Mutations in a helical minibinder against RidA

The starting design was a 68-residue minibinder that laid two helices against the bacterial enamine deaminase RidA.

Target sequence: MPTLPDGRPVVPISMATKAGGFIYVSGTPPINRETGEFELLDIKNQTRLSIENIKVILETAGSSLENILKVTIFCSNSGYFSQINEVYREYFNTDAPARTFVTVGSWMMPFDLEIECVAIENSN

Starting binder sequence: DILYFRAFYKEKRKVVEFLEEEAKGKGVTKEEIRKLALKIMMLKELEEGGLPEVSEEEIKKELKKFLS

Folding the sequences together gives this model.
Amino acid sequence: MPTLPDGRPVVPISMATKAGGFIYVSGTPPINRETGEFELLDIKNQTRLSIENIKVILETAGSSLENILKVTIFCSNSGYFSQINEVYREYFNTDAPARTFVTVGSWMMPFDLEIECVAIENSN
Amino acid sequence: DILYFRAFYKEKRKVVEFLEEEAKGKGVTKEEIRKLALKIMMLKELEEGGLPEVSEEEIKKELKKFLS
Repeated sequence: MPTLPDGRPVVPISMATKAGGFIYVSGTPPINRETGEFELLDIKNQTRLSIENIKVILETAGSSLENILKVTIFCSNSGYFSQINEVYREYFNTDAPARTFVTVGSWMMPFDLEIECVAIENSN
Repeated sequence: DILYFRAFYKEKRKVVEFLEEEAKGKGVTKEEIRKLALKIMMLKELEEGGLPEVSEEEIKKELKKFLS
């Protein structure tokens, strides 16, 4: 992958984009927002951190978790399904968004899931 | 792309460090600084696309708005 001289990636992507009243959030990993690094976390804490990372992205973009329409969960091990759902239902219980859960190959970094979503802007 | 997220939050850390120095003695909590830094970074990303490059002058402008 191309990088700038200081090692920054040369990739034309964004964490989120906004158009037509919709917010599209890129597959969001369980990154530590303060350090910019990936810590060794169990799957439940990875799930919690990924959802919290999405929450902050949405709130900054003028939306919220409750305004999510669709969630896609990418996970490297289907055996984590129950543990992921245990955490997921802490955030999405009533009026839950549409969801896809899909198993994928492992990432090159030490984590086991990413979560992406589509949301609408908050009502005024 | 996980490399993008690493780059984004490492750039945000630089904004946090600058804000901590500029807001010293002005009654701004660490949590407020972190939220402001993220706001600056994400709003620029939303406007321009791609990894934000935020100048010290832009950061100072946003801090001034926050304090007013």

Helix 1 ran across the target's loops, with binder I2 against target P29, F38, M109 and F111, and binder F5 against target M15 and S26 through P29. Binder R6 and K10 both paired with target E37. From helix 2, L38, M42 and L46 reached the target helix bearing V56, I57, T60 and A61.

Each trial mutated the best design so far, called the parent. All structures were predicted by computer, and the outcomes were calculated from their interfaces rather than measured.

1. F5W lowered the predicted affinity. The phenylalanine had rested on target M15 and the S26 to P29 loop, and with tryptophan the binder could not be placed reliably. The larger ring probably did not fit that space.

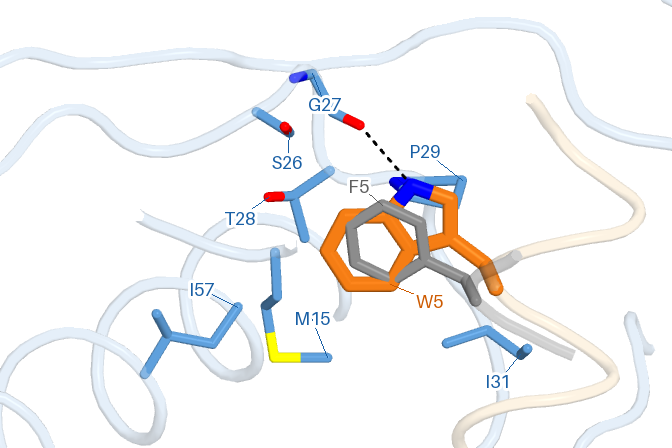
F5W beside target M15 and S26 to P29, with the old side chain gray, the new one orange and target residues blue. The close-ups each come from a single predicted structure, whose polar contacts are dashed; the description keeps to bonds found in a majority of the models.

2. With R6Y + G49S, computed binding went down. Binder R6 had formed a salt bridge with target E37 and leaned on F38 and M109, while binder G49 only grazed target S14. Losing the charge pair was a plausible cause, but the variant's position was uncertain and neither mutation was tested alone.

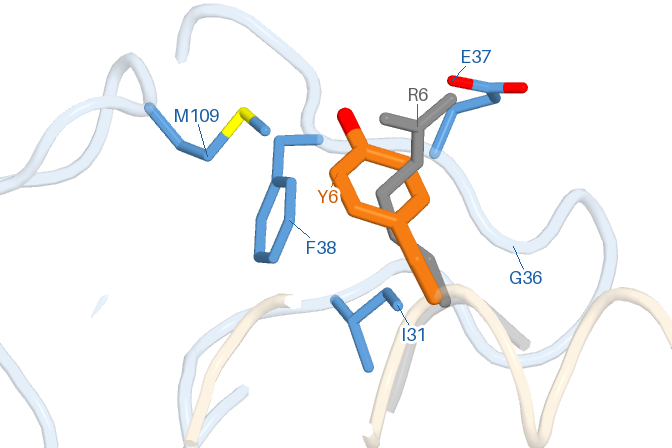
R6Y with target E37, F38 and M109.

3. R34V + E45D left the predicted affinity about the same, and the parent stayed. Valine gave up the salt bridge to target E34. Aspartate kept the hydrogen bond to the backbone of target M15 and added one to A16, while binder G50 lost its bond to target S14. These changes may have cancelled, or each mattered little.

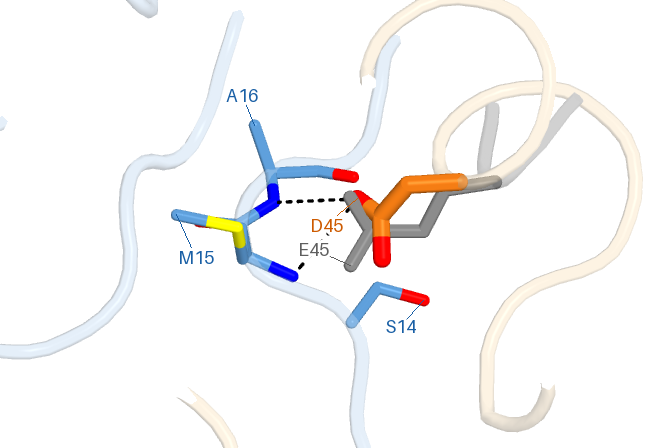
E45D next to target S14, M15 and A16.

4. I2Y + F8Y was expected to be a weaker binder. Binder I2 had occupied a hydrophobic patch around target F38 and F111, and binder F8 had touched target M15. No dependable pose emerged; either tyrosine may have brought unwelcome bulk or polarity to a nonpolar contact.

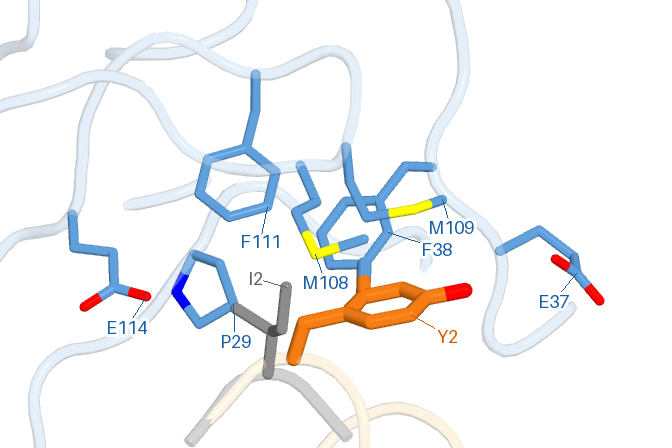
I2Y among target P29, F38, M109 and F111.

5. Computed binding went down with F5V. A short, branched valine presumably could not span target M15 and the S26 to P29 loop as the ring had, and the binding mode became uncertain. Making this side chain smaller had therefore failed, as had enlarging it.

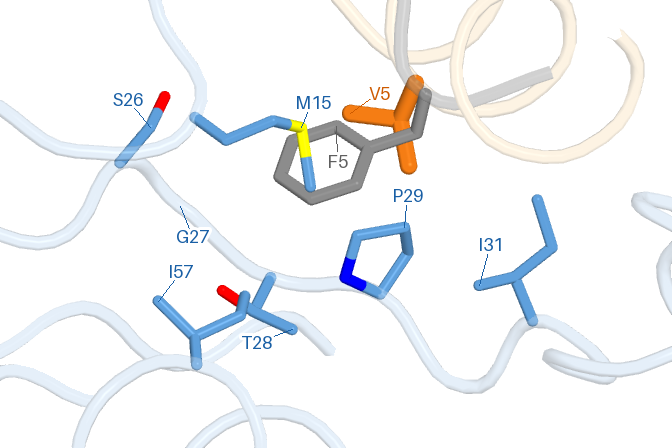
F5V facing target M15 and S26 to P29.

6. L38M raised the predicted affinity and was carried forward. Leucine had reached only target V56, whereas methionine also lay against I57 and T60. Its longer, flexible chain apparently followed the largely nonpolar face of that helix more closely. Binder R6 also picked up target I31.

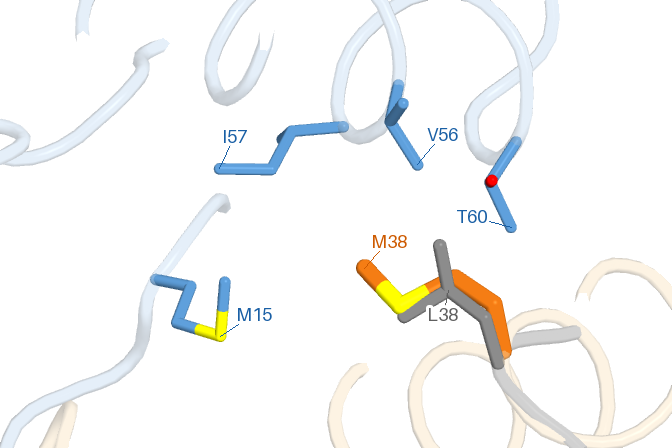
L38M against target V56, I57 and T60.

7. For L3Y + A7G, predicted affinity was lower. Neither position had much contact in this parent or in the variant. Elsewhere, binder E11 gained a salt bridge to target R8 and binder L46 lost target T17, so the contacts gave no clear explanation. Glycine may have destabilized helix 1.

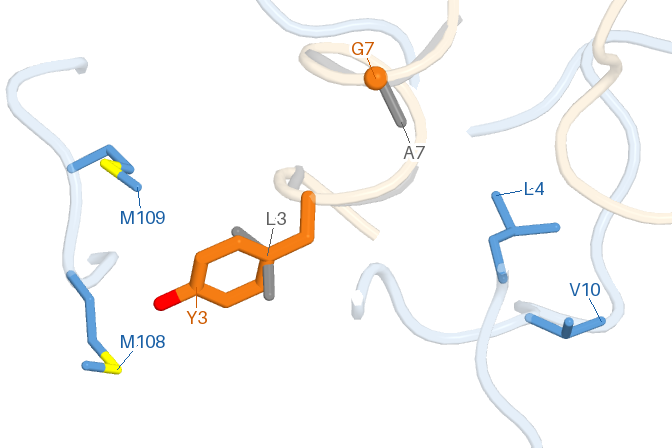
L3Y + A7G near target L4, V10, M108 and M109.

8. L46V + G49Y sent computed binding sharply down. Binder L46 had rested on target T17, with binder G49 at the edge of target S14, and the variant found no convincing placement. Shortening the leucine or crowding the glycine's loop could each have been responsible.

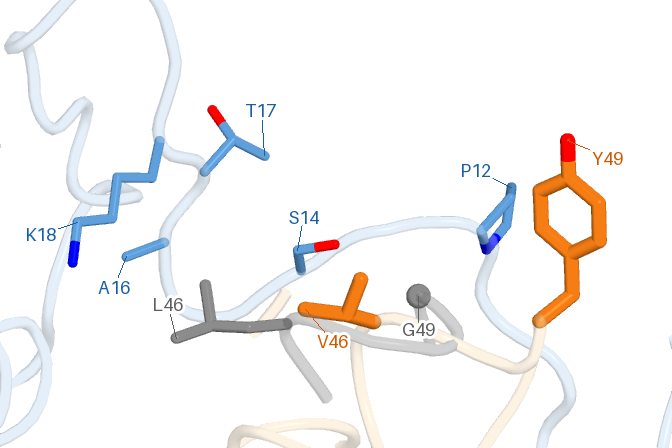
L46V + G49Y alongside target S14, A16, T17 and K18.

9. F5Y was expected to be a much weaker binder. Only a hydroxyl was added to the ring lying on target M15 and S26 to P29, yet the complex could no longer be modelled with confidence. This suggested a site closely matched to phenylalanine.

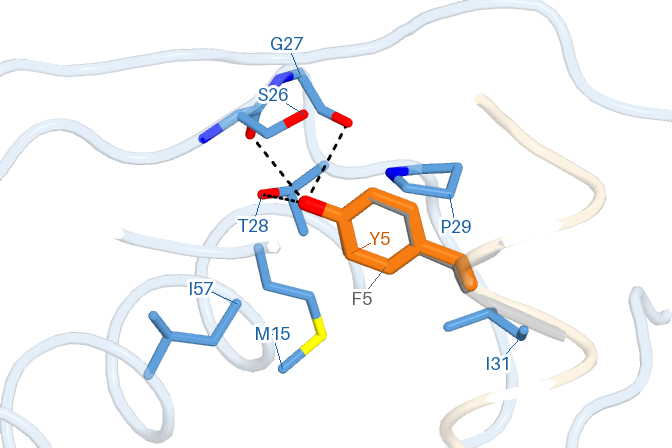
F5Y with target M15, S26 to P29 and I31.

10. Computed binding went up with D1S + E53I, which became the parent. Binder D1 had touched target I13; serine instead hydrogen-bonded to target E114, a carboxylate that aspartate would tend to repel. Binder position 53 had no persistent contact before or after. Serine thus looked the likelier contributor, though the pair was not separated.

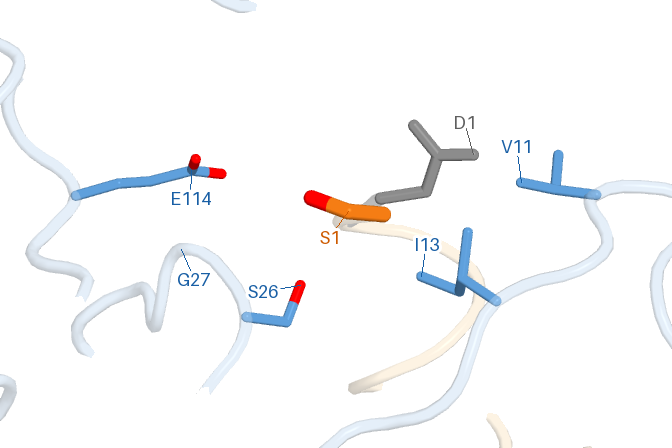
D1S near target I13 and E114.

11. K10V + M42K gave a far lower predicted affinity. One mutation removed a salt bridge to target E37, and the other put a charge where methionine had covered target I57 and T60. Either could have been costly, and there was no trustworthy pose to help distinguish them.

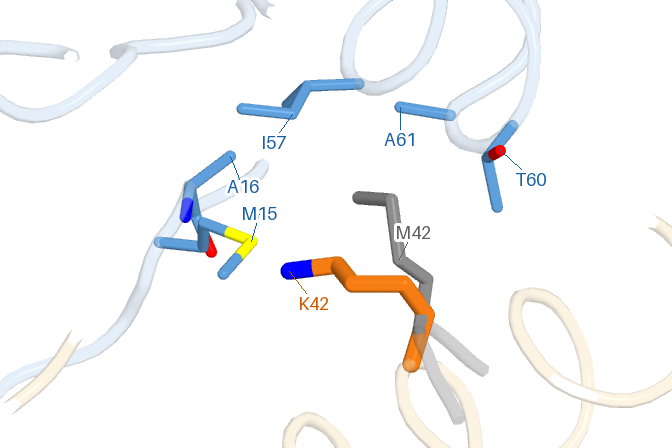
M42K beside target M15, I57, T60 and A61.

12. G50H brought computed binding down. The glycine backbone had hydrogen-bonded to target S14, whereas histidine bonded to and lay against target R8. Binder E45 also lost its bond to the backbone of target A16. The new contacts apparently did not repay the looser hold on that segment.

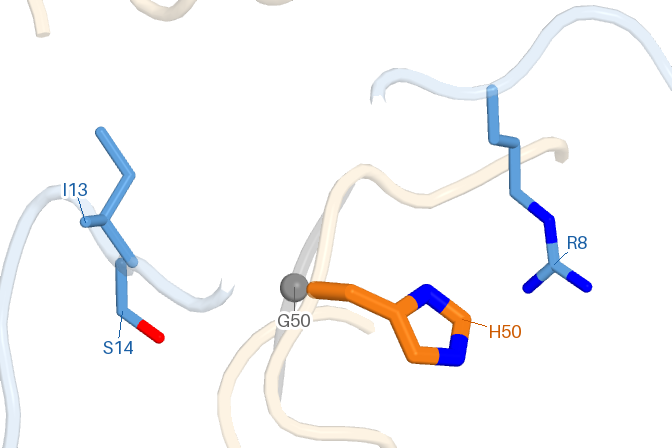
G50H with target R8, I13 and S14.

13. F5Y, repeated on the current parent, again lowered the predicted affinity, though less severely. This time a pose was obtained: tyrosine hydrogen-bonded to target T28 and reached I31, but left S26 and G27. Accommodating the hydroxyl seemed to pull the ring out of its seat.

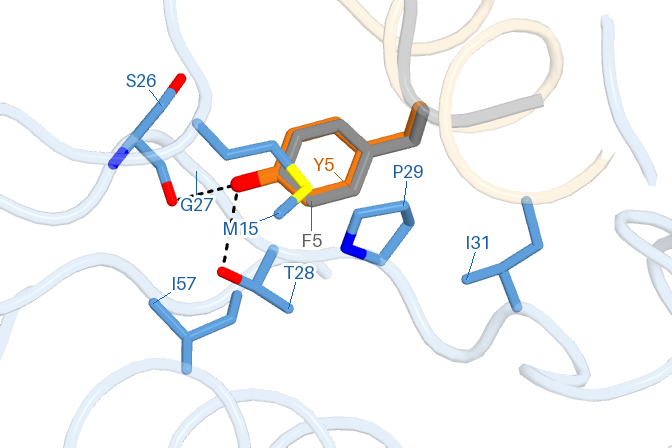
F5Y amid target S26, G27, T28 and I31.

14. The L3K variant was expected to be a weaker binder. In this parent the leucine touched target M1, while lysine found no lasting partner. Binder I2 also lost target W107, and binder R6 lost target I31 and M109. Despite new contacts with target P110 and A61, helix 1 probably sat less snugly.

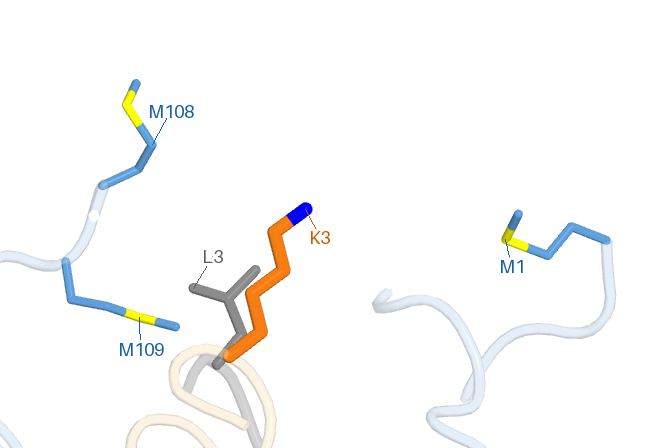
L3K near target M1, M108 and M109.

15. With E45V, predicted affinity was higher, and the mutation was kept. Valine surrendered glutamate's hydrogen bonds to the backbone of target M15 and A16 and only brushed that segment. However, binder Y4 now bonded to the target M15 backbone and touched V11, and binder M42 reached target M15. The benefit may have come from letting these neighbours settle, without a carboxylate to desolvate.

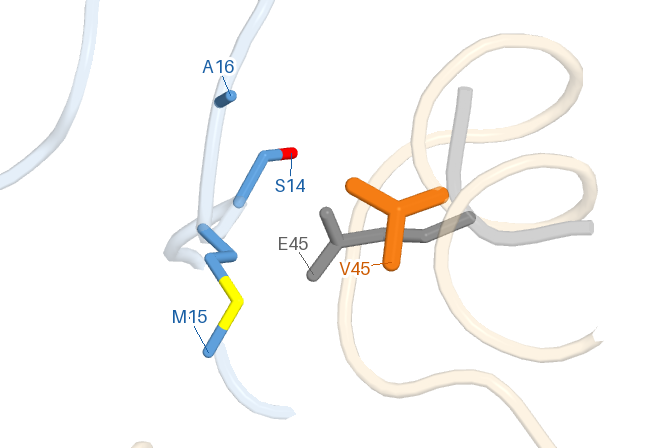
E45V facing target S14, M15 and A16.

16. M38L drove computed binding far down. Restoring leucine kept the contact with target V56 but gave up I57 and T60, with no other contacts changing. This mirrored trial 6 and supported the idea that reach along the target helix mattered.

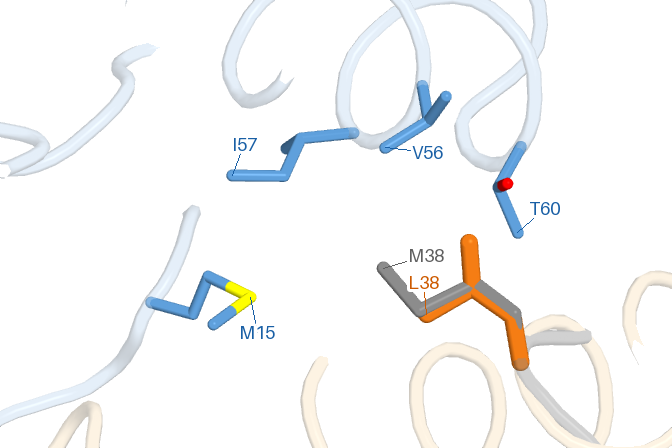
M38L alongside target V56, I57 and T60.

17. R34K + I53E made little difference to computed binding and was not adopted. Lysine preserved the salt bridge to target E34, and glutamate replaced isoleucine's packing against target R8 with a charge pair. Both positions seemed tolerant, which hinted again at D1S as the useful mutation in trial 10.

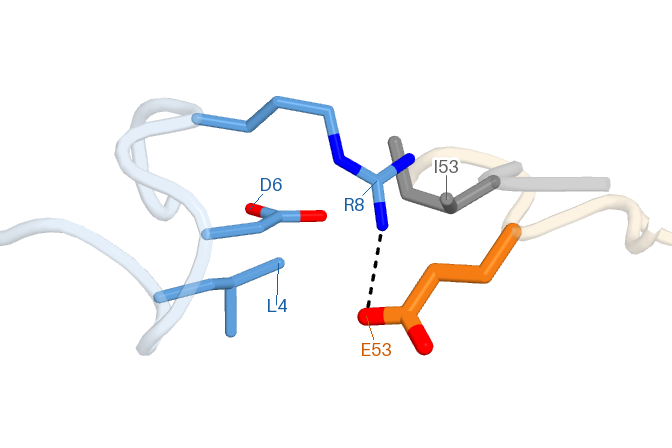
I53E near target L4, D6 and R8.

18. Predicted affinity was much lower for F5S + R34Y. The pair removed both the ring on target M15 and S26 to P29 and the salt bridge to target E34, leaving no reliable pose. Earlier trials made F5S the stronger suspect, although tyrosine's share was unknown.

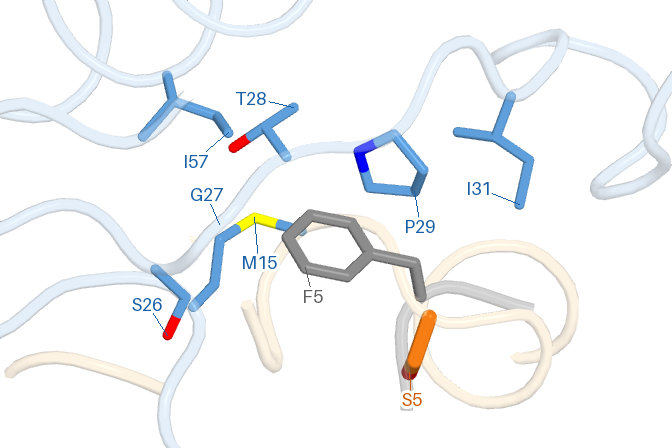
F5S, laid onto the parent's pose, with target M15 and S26 to P29.

19. M42L + L43D was expected to be a stronger binder and was retained. Leucine kept methionine's contacts with target M15, I57 and T60 and added A61, while binder V45 settled against target S14. Binder position 43 had no consistent contact in either form. A closer fit at binder position 42 was plausible, but neither mutation was isolated.

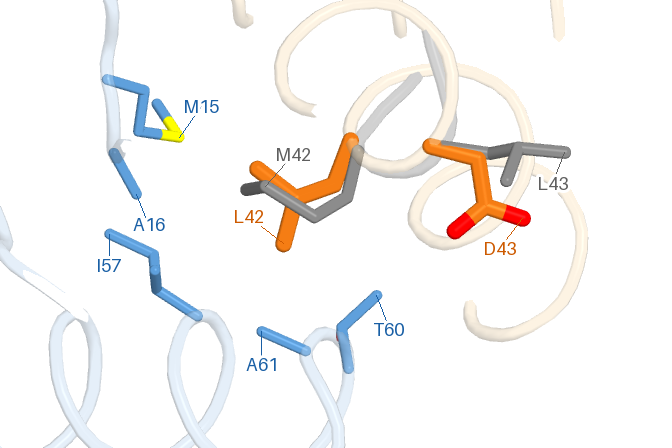
M42L + L43D with target M15, I57, T60 and A61.

The best design came from trial 19 and carried D1S + L38M + M42L + L43D + E45V + E53I. Its predicted affinity was far higher than that of the start, and its interface was modelled with confidence.

Final binder sequence: SILYFRAFYKEKRKVVEFLEEEAKGKGVTKEEIRKLAMKIMLDKVLEEGGLPIVSEEEIKKELKKFLS

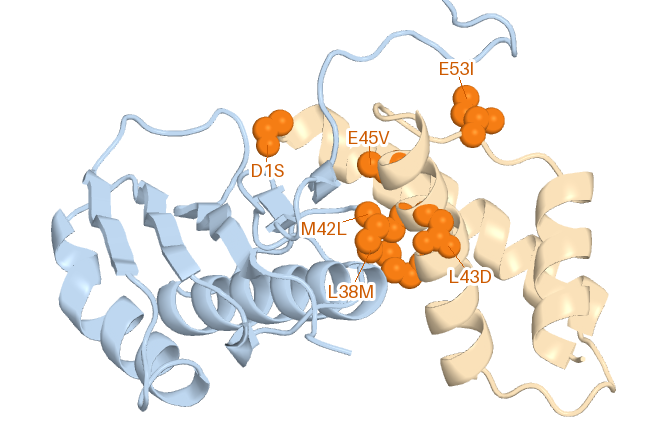
The final complex, with the target pale blue, the binder pale orange and side chains that differ from the start as orange spheres.

Overall, the predictions favored a binder that surrounded target M15 with aromatic and aliphatic side chains. On helix 1 these were Y4, F5, F8 and Y9, with phenylalanine preferred at position 5 over larger, smaller or hydroxyl-bearing alternatives. Binder I2 covered the neighbouring hydrophobic patch, and positive charges at binder positions 6 and 10 met target E37. On helix 2, the favored set was methionine at 38, long enough to span target V56, I57 and T60, leucines at 42 and 46, and valine rather than an acid at 45.

Around that core, the predictions favored glycine at binder position 50, leucine over lysine at 3 and probably serine at 1, while 34 and 53 appeared more forgiving. They argued against replacing F5, shortening M38, or trading a snug fit for an extra hydrogen bond. Less certainly, since the mutations came in pairs, they also disfavored removing the partners of target E37, putting a charge at binder position 42, or adding bulk at 2 or 49.